Biochemist: The target is an RNA polymerase sigma-70 factor from Marinilabiliales, possibly a single domain of it.

Target sequence: MVEFSDRDIVKGLKKGDMSSFQQLFDTKYSLFYAFIKGMIKNAWLAEDITQNIFMKVWIHREKLNPNKSLHNYLYVLAKNEVRDHFKLKSNLNHQEIEDDDKSFVEDFEGSIDAEVMTKQVAAIVLQMPEQRQRIYLMSREEMMSNNEIAEELNLSVRTIERHIFLALQDIRKSLPAFYLFLFAIFNS

Starting minibinder: MELTFLQRFIANAKRRAKEHYELLKAKGKAKITLDQLEELVAKYDKAKSIDDIFQINSDVVRAIENGN

In silico complex, binder last:
Amino acid sequence: MVEFSDRDIVKGLKKGDMSSFQQLFDTKYSLFYAFIKGMIKNAWLAEDITQNIFMKVWIHREKLNPNKSLHNYLYVLAKNEVRDHFKLKSNLNHQEIEDDDKSFVEDFEGSIDAEVMTKQVAAIVLQMPEQRQRIYLMSREEMMSNNEIAEELNLSVRTIERHIFLALQDIRKSLPAFYLFLFAIFNS
Amino acid sequence: MELTFLQRFIANAKRRAKEHYELLKAKGKAKITLDQLEELVAKYDKAKSIDDIFQINSDVVRAIENGN
């Protein structure tokens, strides 16, 4: 369901399906709005930027690649739009600054945002009870399924699911809002 | 359901256009009148797709900044 859903959305967008745009909106809009609002404190401006990003996805839909991360694409668009907003505001209130072509925003995986998020999540995980930490790391770092973890630790699958739920709850309670939204986007 | 999210996009586009106009008018850079702005903004009510909204957005910005 996970990869299937994003891939199907992109394929439908490339065909011009408005139902696929509805799916994009229903599944991605709220998370990316919250992420953008974390960078922009004005709710109306955050709504403007978020809608502009989704309109750009629609306008450029033929160039989308269903085999690439849709979330990373949206992340890059969001960072670019926010950066462009602050450049425009600066230009209107200050002398013109010759811009370099180095205003490129990196993909999330290589970004400072990802580095900071990773370090903050790691610090939270280190404070978890030992078994919760172990199960979380087996799931997220060793890429083990819940069944595999349950078998290795001689526990029920339901017990593994509960530990992972509690681990995610610990992370949600301790991450600053900006990184919580990034975590939700890239670890859902 | 399609009409609901389209109406949300339209409402925001109208508000954005008026804010852009007021910003540039305050700096003496708006190239159209308020009446001309309102005529352009009324076109959003006839938008039937995201493509329509995007085109009207471009037309509005061009008009405010350049006079058409």

The structures and binding effects discussed here are all predicted, not measured.

The first round makes F5N and K27S in the binder. F5 lies against target M18, F21, Q22 and F25, while K27 grazes target L92. Can the pair be regarded as beneficial?

Structural biologist: No, it is predicted to be detrimental, and the binder cannot be placed reliably. A small polar asparagine probably fails to cover that largely hydrophobic patch, though K27S may contribute.

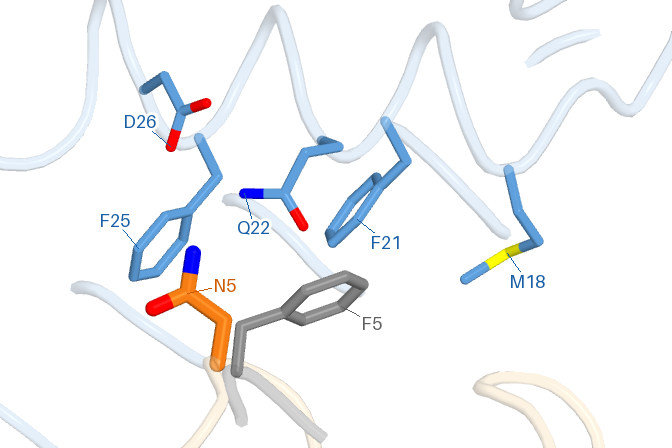
Binder F5N, overlaid on the earlier pose near target M18, F21, Q22 and F25, with the old side chain gray, the new one orange and target residues blue. The close-ups each come from a single predicted structure, whose polar contacts are dashed; the text follows the consensus of the predictions, so the two can differ.

Biochemist: Back on the starting design come E19I and Q36E. Neither original residue has a steady target contact. Which way does binding move?

Structural biologist: Sharply upward in the prediction, making this the best design so far. I19 rests against target W44, while E36 makes no lasting contact. Binder L3 also gains target M18, and binder N12 hydrogen-bonds to target Q51. A hydrophobic side chain meeting the tryptophan ring is the likely benefit, but neither replacement is isolated.

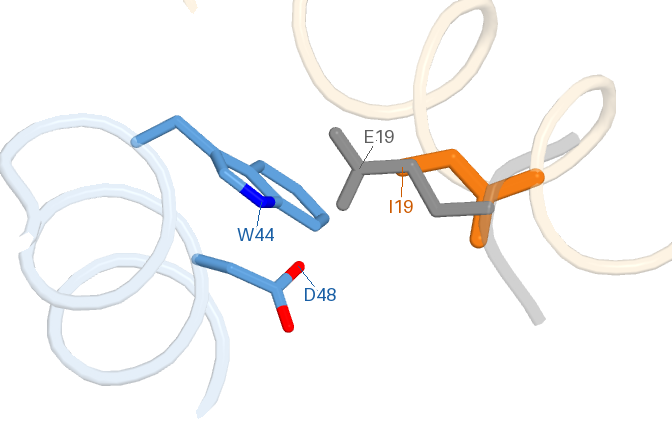
Binder E19I near target W44 and D48.

Biochemist: That design now receives F9Y and I19E. Binder F9 sits among target F21, F25, Y29, Q51 and M55, and I19 touches target W44. Does this make a weaker binder?

Structural biologist: Yes, much weaker by prediction, with no trustworthy pose. Restoring glutamate presumably sacrifices the tryptophan contact, and tyrosine brings a hydroxyl into mostly nonpolar surroundings. Either could hurt.

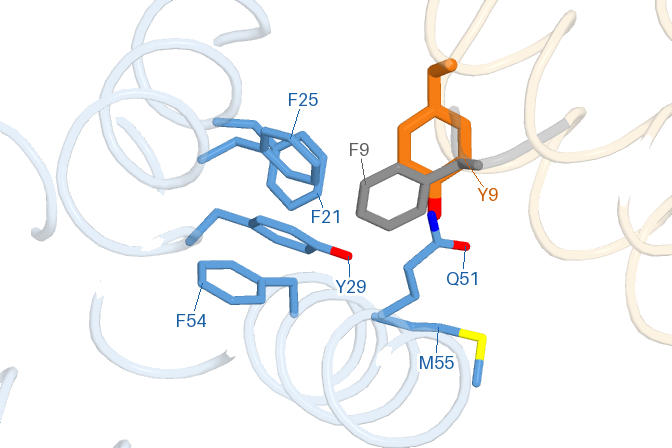
Binder F9Y among target F21, F25, Y29, Q51 and M55.

Biochemist: In the best design so far, R15 leans on target W44, and binder F54 on target M55 and I59. Do R15G and F54W help?

Structural biologist: No, predicted binding suffers badly. W54 keeps those neighbors and adds target K56, but G15 loses its contact, and binder N12 loses its hydrogen bond to target D48. Glycine removes the side chain and tends to loosen helices, which may explain it, although the bulkier tryptophan could share the blame.

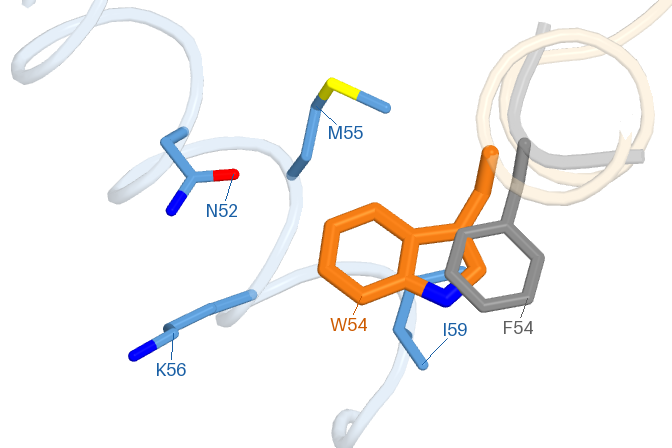
Binder F54W near target M55, K56 and I59.

Biochemist: Next are I50L and D51E, in the binder's third helix. I50 contacts target M18, F21, M55 and W58, and D51 touches and hydrogen-bonds to that tryptophan. In which direction does binding go?

Structural biologist: Steeply downward in the prediction, and no dependable pose emerges. Both replacements preserve chemistry, but leucine branches differently and glutamate is longer, so shape may matter here.

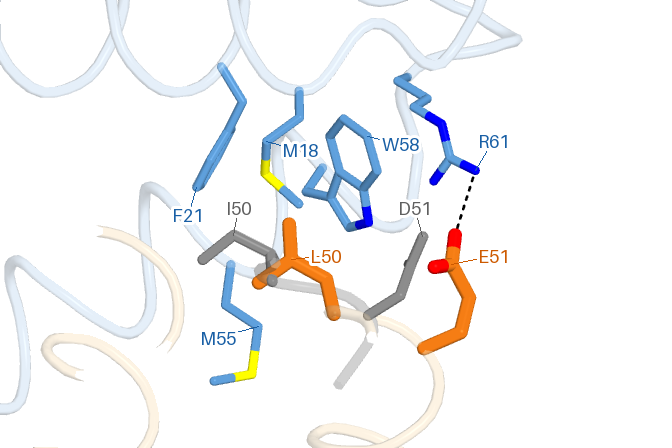
Binder I50L and D51E near target M18, F21, M55, W58 and R61.

Biochemist: Take L3K with I50M. Binder L3, in a loop, touches target M18, and I50 has the contacts just described. Is binding weakened?

Structural biologist: Yes, the computed loss is large. K3 finds no stable partner, and M50 retains target M18, F21 and W58 but lets go of M55. Lysine probably suits the methionine surface poorly, and flexible M50 may fill its site less snugly than isoleucine.

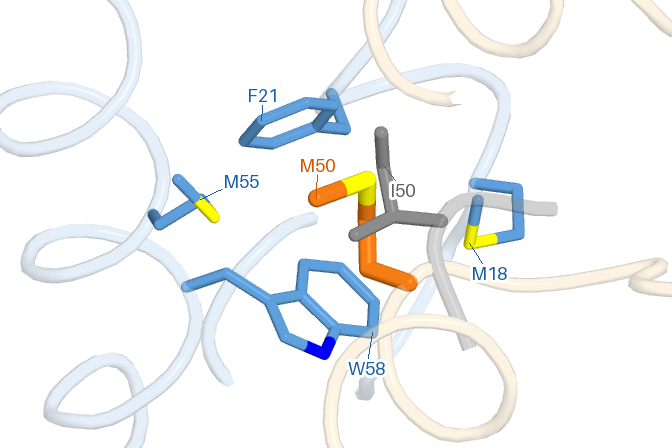
Binder I50M near target M18, F21, M55 and W58.

Biochemist: F9N and R15A alter the binder's contacts with the target patch around F21 and F25, and with target W44, respectively. Are they beneficial?

Structural biologist: No, they are predicted to be highly detrimental, leaving the binder's placement uncertain. Both shorten side chains that cover aromatic target residues. Alanine suits helices well, so lost packing seems the likelier cause.

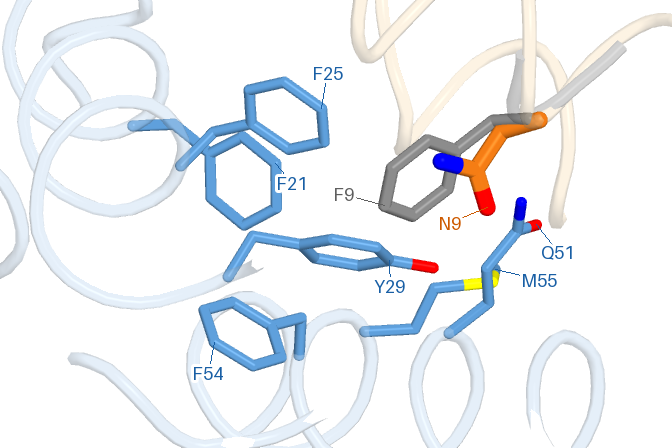
Binder F9N, overlaid on the earlier pose among target F21, F25, Y29, Q51 and M55.

Biochemist: Now L3F and F54V. Binder L3 touches target M18, and binder F54 touches target M55 and I59. What is the direction of any change?

Structural biologist: Upward: predicted binding improves, and this becomes the best design so far. F3 spreads across target M18, S19 and Q22, and binder F5 gains a backbone hydrogen bond to Q22. V54 only brushes its neighbors. The broader ring at position 3 plausibly anchors the start of the first helix, though the valine's share is unknown.

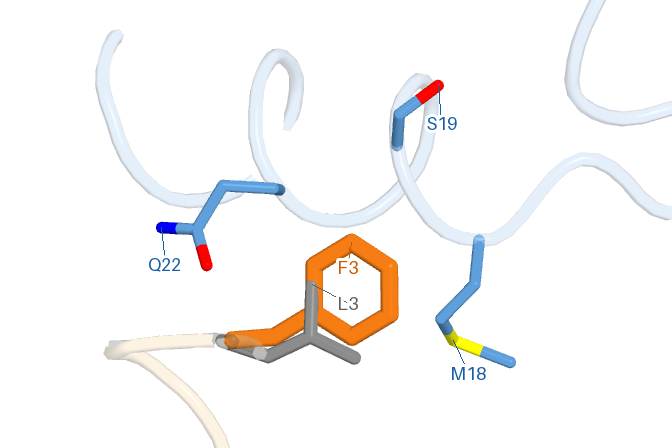
Binder L3F near target M18, S19 and Q22.

Biochemist: With those carried forward, the round is F9Y and D51E. Binder F9 still contacts target F21, F25, Y29, Q51 and M55, and D51 hydrogen-bonds to target W58. Is the binder weaker?

Structural biologist: Yes, far weaker as modelled. E51 keeps that bond and adds a salt bridge to target R61, but the pose shifts. Y9 retains only target Q51 and M55, and binder T4 loses its hydrogen bonds to target Q22. The salt bridge apparently cannot offset the disturbed packing.

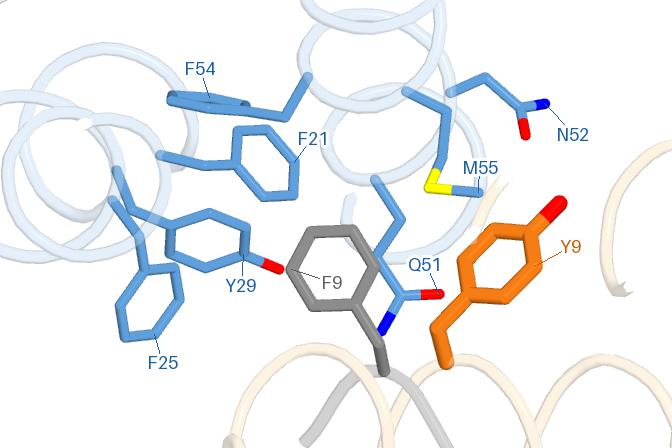
Binder F9Y near target F21, F25, Y29, Q51 and M55.

Biochemist: Suppose F9Y, at that same patch, comes with Y44L, whose original tyrosine in the binder's second helix has no steady target contact. Does that aid engagement?

Structural biologist: No, the prediction is much poorer. L44 also stays clear of the target. Y9 hydrogen-bonds to the backbone of target Q51 and keeps the other neighbors except Y29. The new bond may not repay the cost of burying a hydroxyl.

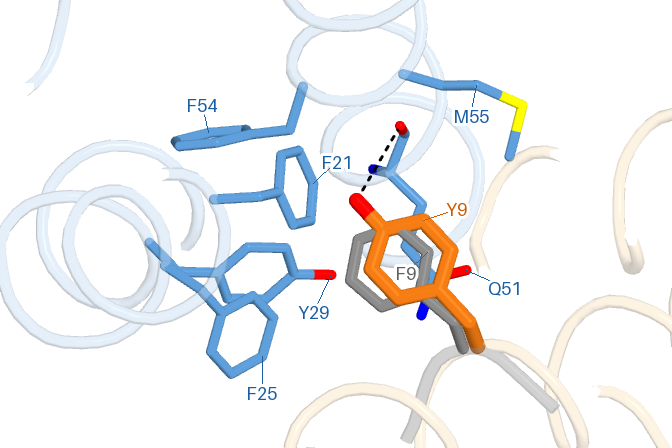
Binder F9Y with target F21, F25, Y29, Q51 and M55.

Biochemist: And F9Y with N57F, where the binder's asparagine only skims target M55? Which way does binding go?

Structural biologist: Down by a wide margin in the prediction. F57 makes no lasting contact, and Y9 again gains the backbone bond to target Q51 while losing Y29. That recurring change casts suspicion on the tyrosine.

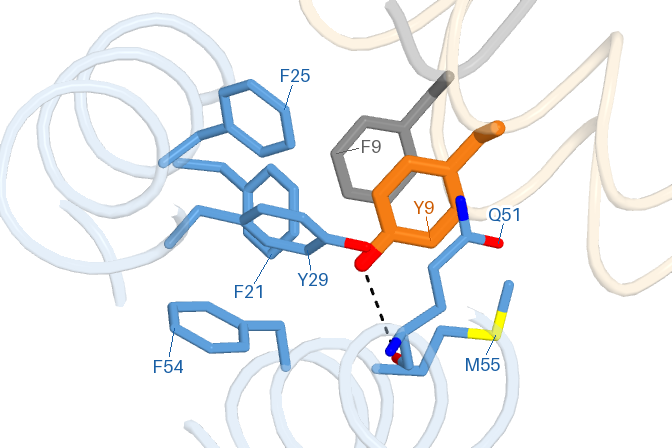
Binder F9Y beside target F21, F25, Y29, Q51 and M55.

Biochemist: F9Y is now paired with F3L, replacing the binder ring that covers target M18, S19 and Q22. Does this weaken binding?

Structural biologist: Yes, the expected drop is large. L3 reaches only target M18, and Y9 makes the same trade as before. Less coverage at position 3 probably compounds a poorer fit at position 9.

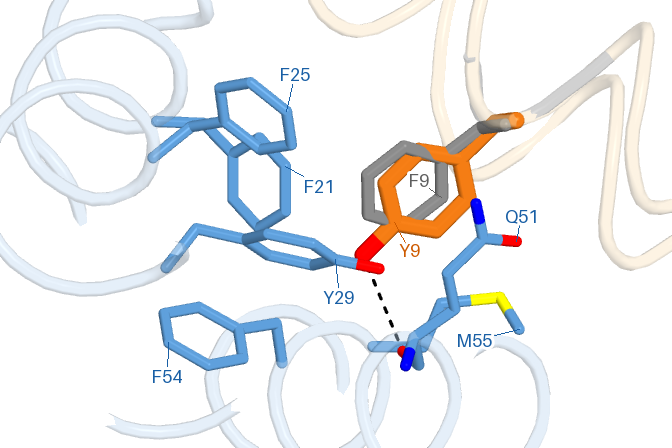
Binder F9Y amid target F21, F25, Y29, Q51 and M55.

Biochemist: Consider N12R and R15G. Binder N12 touches target E47 and Q51 and hydrogen-bonds to D48 and Q51, while R15 rests on target W44. Is this beneficial?

Structural biologist: No, it is predicted to be very harmful, with no credible pose. Arginine might seem suited to those acidic residues, but it may be too long to reproduce asparagine's close hydrogen bonds. The glycine could also account for the loss.

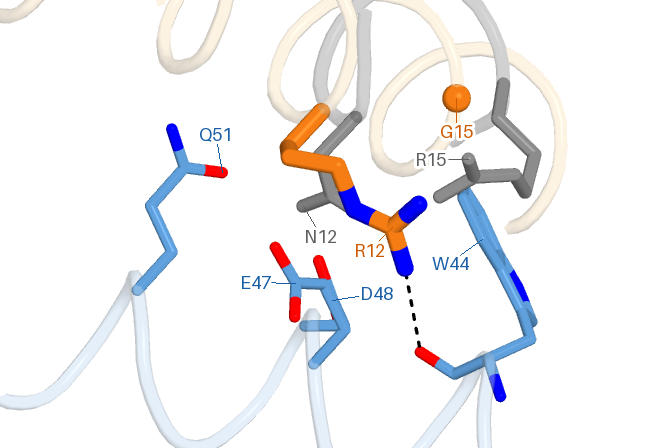
Binder N12R and R15G near target W44, E47, D48 and Q51.

Biochemist: What direction do F9Y and L24Y give? Binder F9 occupies its usual patch, and L24 has no regular target contact.

Structural biologist: Downward in the prediction, though less steeply than the other F9Y pairings. Y24 stays off the target, Y9 again swaps target Y29 for the Q51 backbone bond, and binder V54 settles against target M55. The contacts do not clearly explain the milder loss.

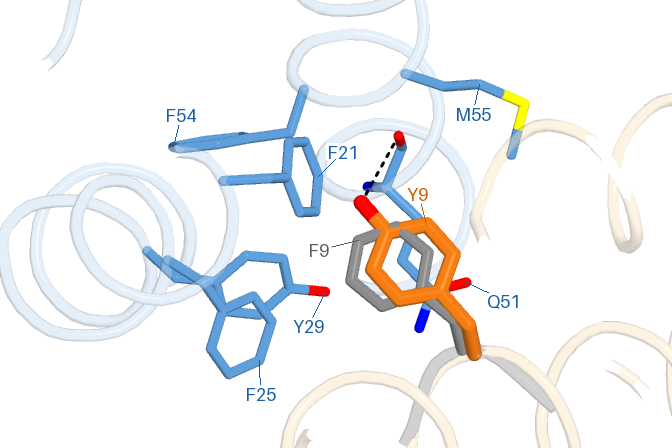
Binder F9Y next to target F21, F25, Y29, Q51 and M55.

Biochemist: F3V and R15D replace the binder residues lying on target M18, S19 and Q22, and on target W44. Is the result a weaker binder?

Structural biologist: Yes, predicted binding falls a long way. V3 loses its hold on the target, probably because it is too short. D15 still touches target W44, as binder N12 and R16 now do, but it brings negative charge toward the region of target E47 and D48, which may be unfavorable.

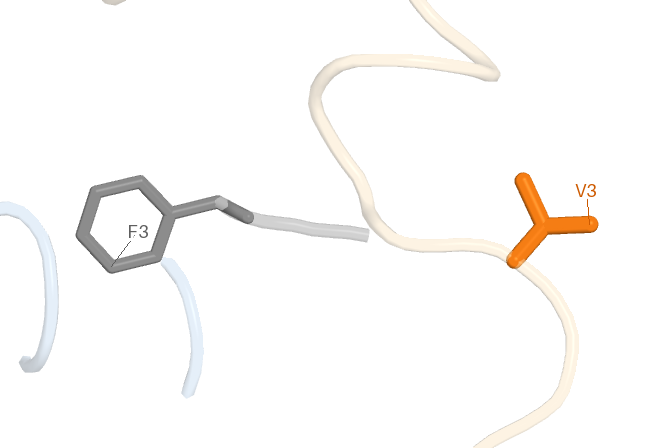
Binder F3V, with the old binder overlaid on the new pose and no target residue close enough to draw.

Biochemist: Then F3H and F9R, replacing the binder's rings beside target M18 and among target F21, F25 and M55. Can they be regarded as beneficial?

Structural biologist: No, they are strongly detrimental in the prediction, and the pose is unresolved. Histidine is more polar than phenylalanine, and arginine would put a charge in a hydrophobic site, so either may disrupt packing.

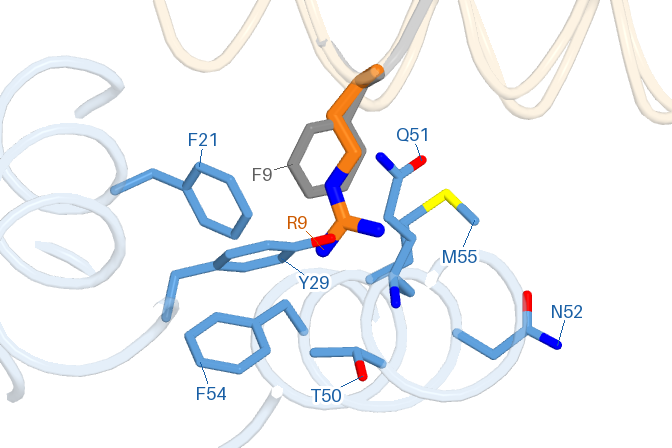
Binder F9R, overlaid on the earlier pose near target F21, Y29, Q51 and M55.

Biochemist: Which design is best overall?

Structural biologist: The one carrying L3F, E19I, Q36E and F54V. Its predicted binding is far better than the starting design's, and its interface is modelled with confidence.

Final sequence: MEFTFLQRFIANAKRRAKIHYELLKAKGKAKITLDELEELVAKYDKAKSIDDIVQINSDVVRAIENGN

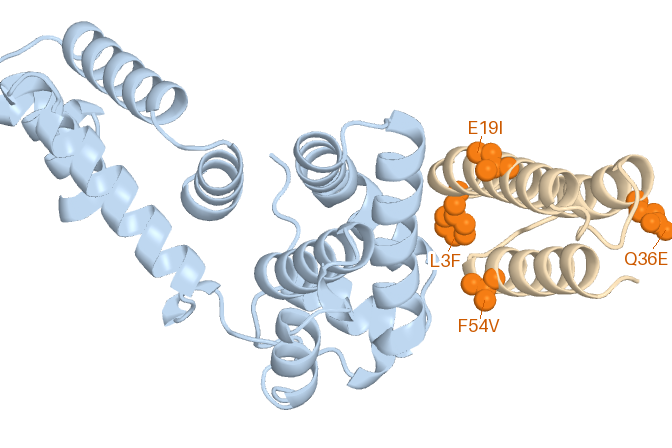
The final complex, with the target pale blue, the binder pale orange and side chains that differ from the start as orange spheres.

Biochemist: So what does this target want from a binder?

Structural biologist: The predictions favor well-fitted hydrophobic side chains over target M18, F21, F25, M55 and W58. On the binder, that means phenylalanines at 5 and 9 and isoleucine at 50, with another phenylalanine at 3 extending across target M18, S19 and Q22. Target W44 is covered by binder I19 and the long side chain of R15. A large residue at binder position 54 appears unnecessary.

Polar contacts border this core. Binder T4 hydrogen-bonds to target Q22, N12 to target D48 and Q51, and D51 to target W58, while binder R8 and R16 form salt bridges with target E47 and D48.

The predictions argue against small or polar residues at binder positions 3, 5 and 9, shortening R15, and lengthening N12 or D51. Even similar side chains fare poorly at 50, and every variant with tyrosine at 9 loses ground, including those where it gains a hydrogen bond. Because the replacements all come in pairs, these preferences are inferences, best supported at position 9.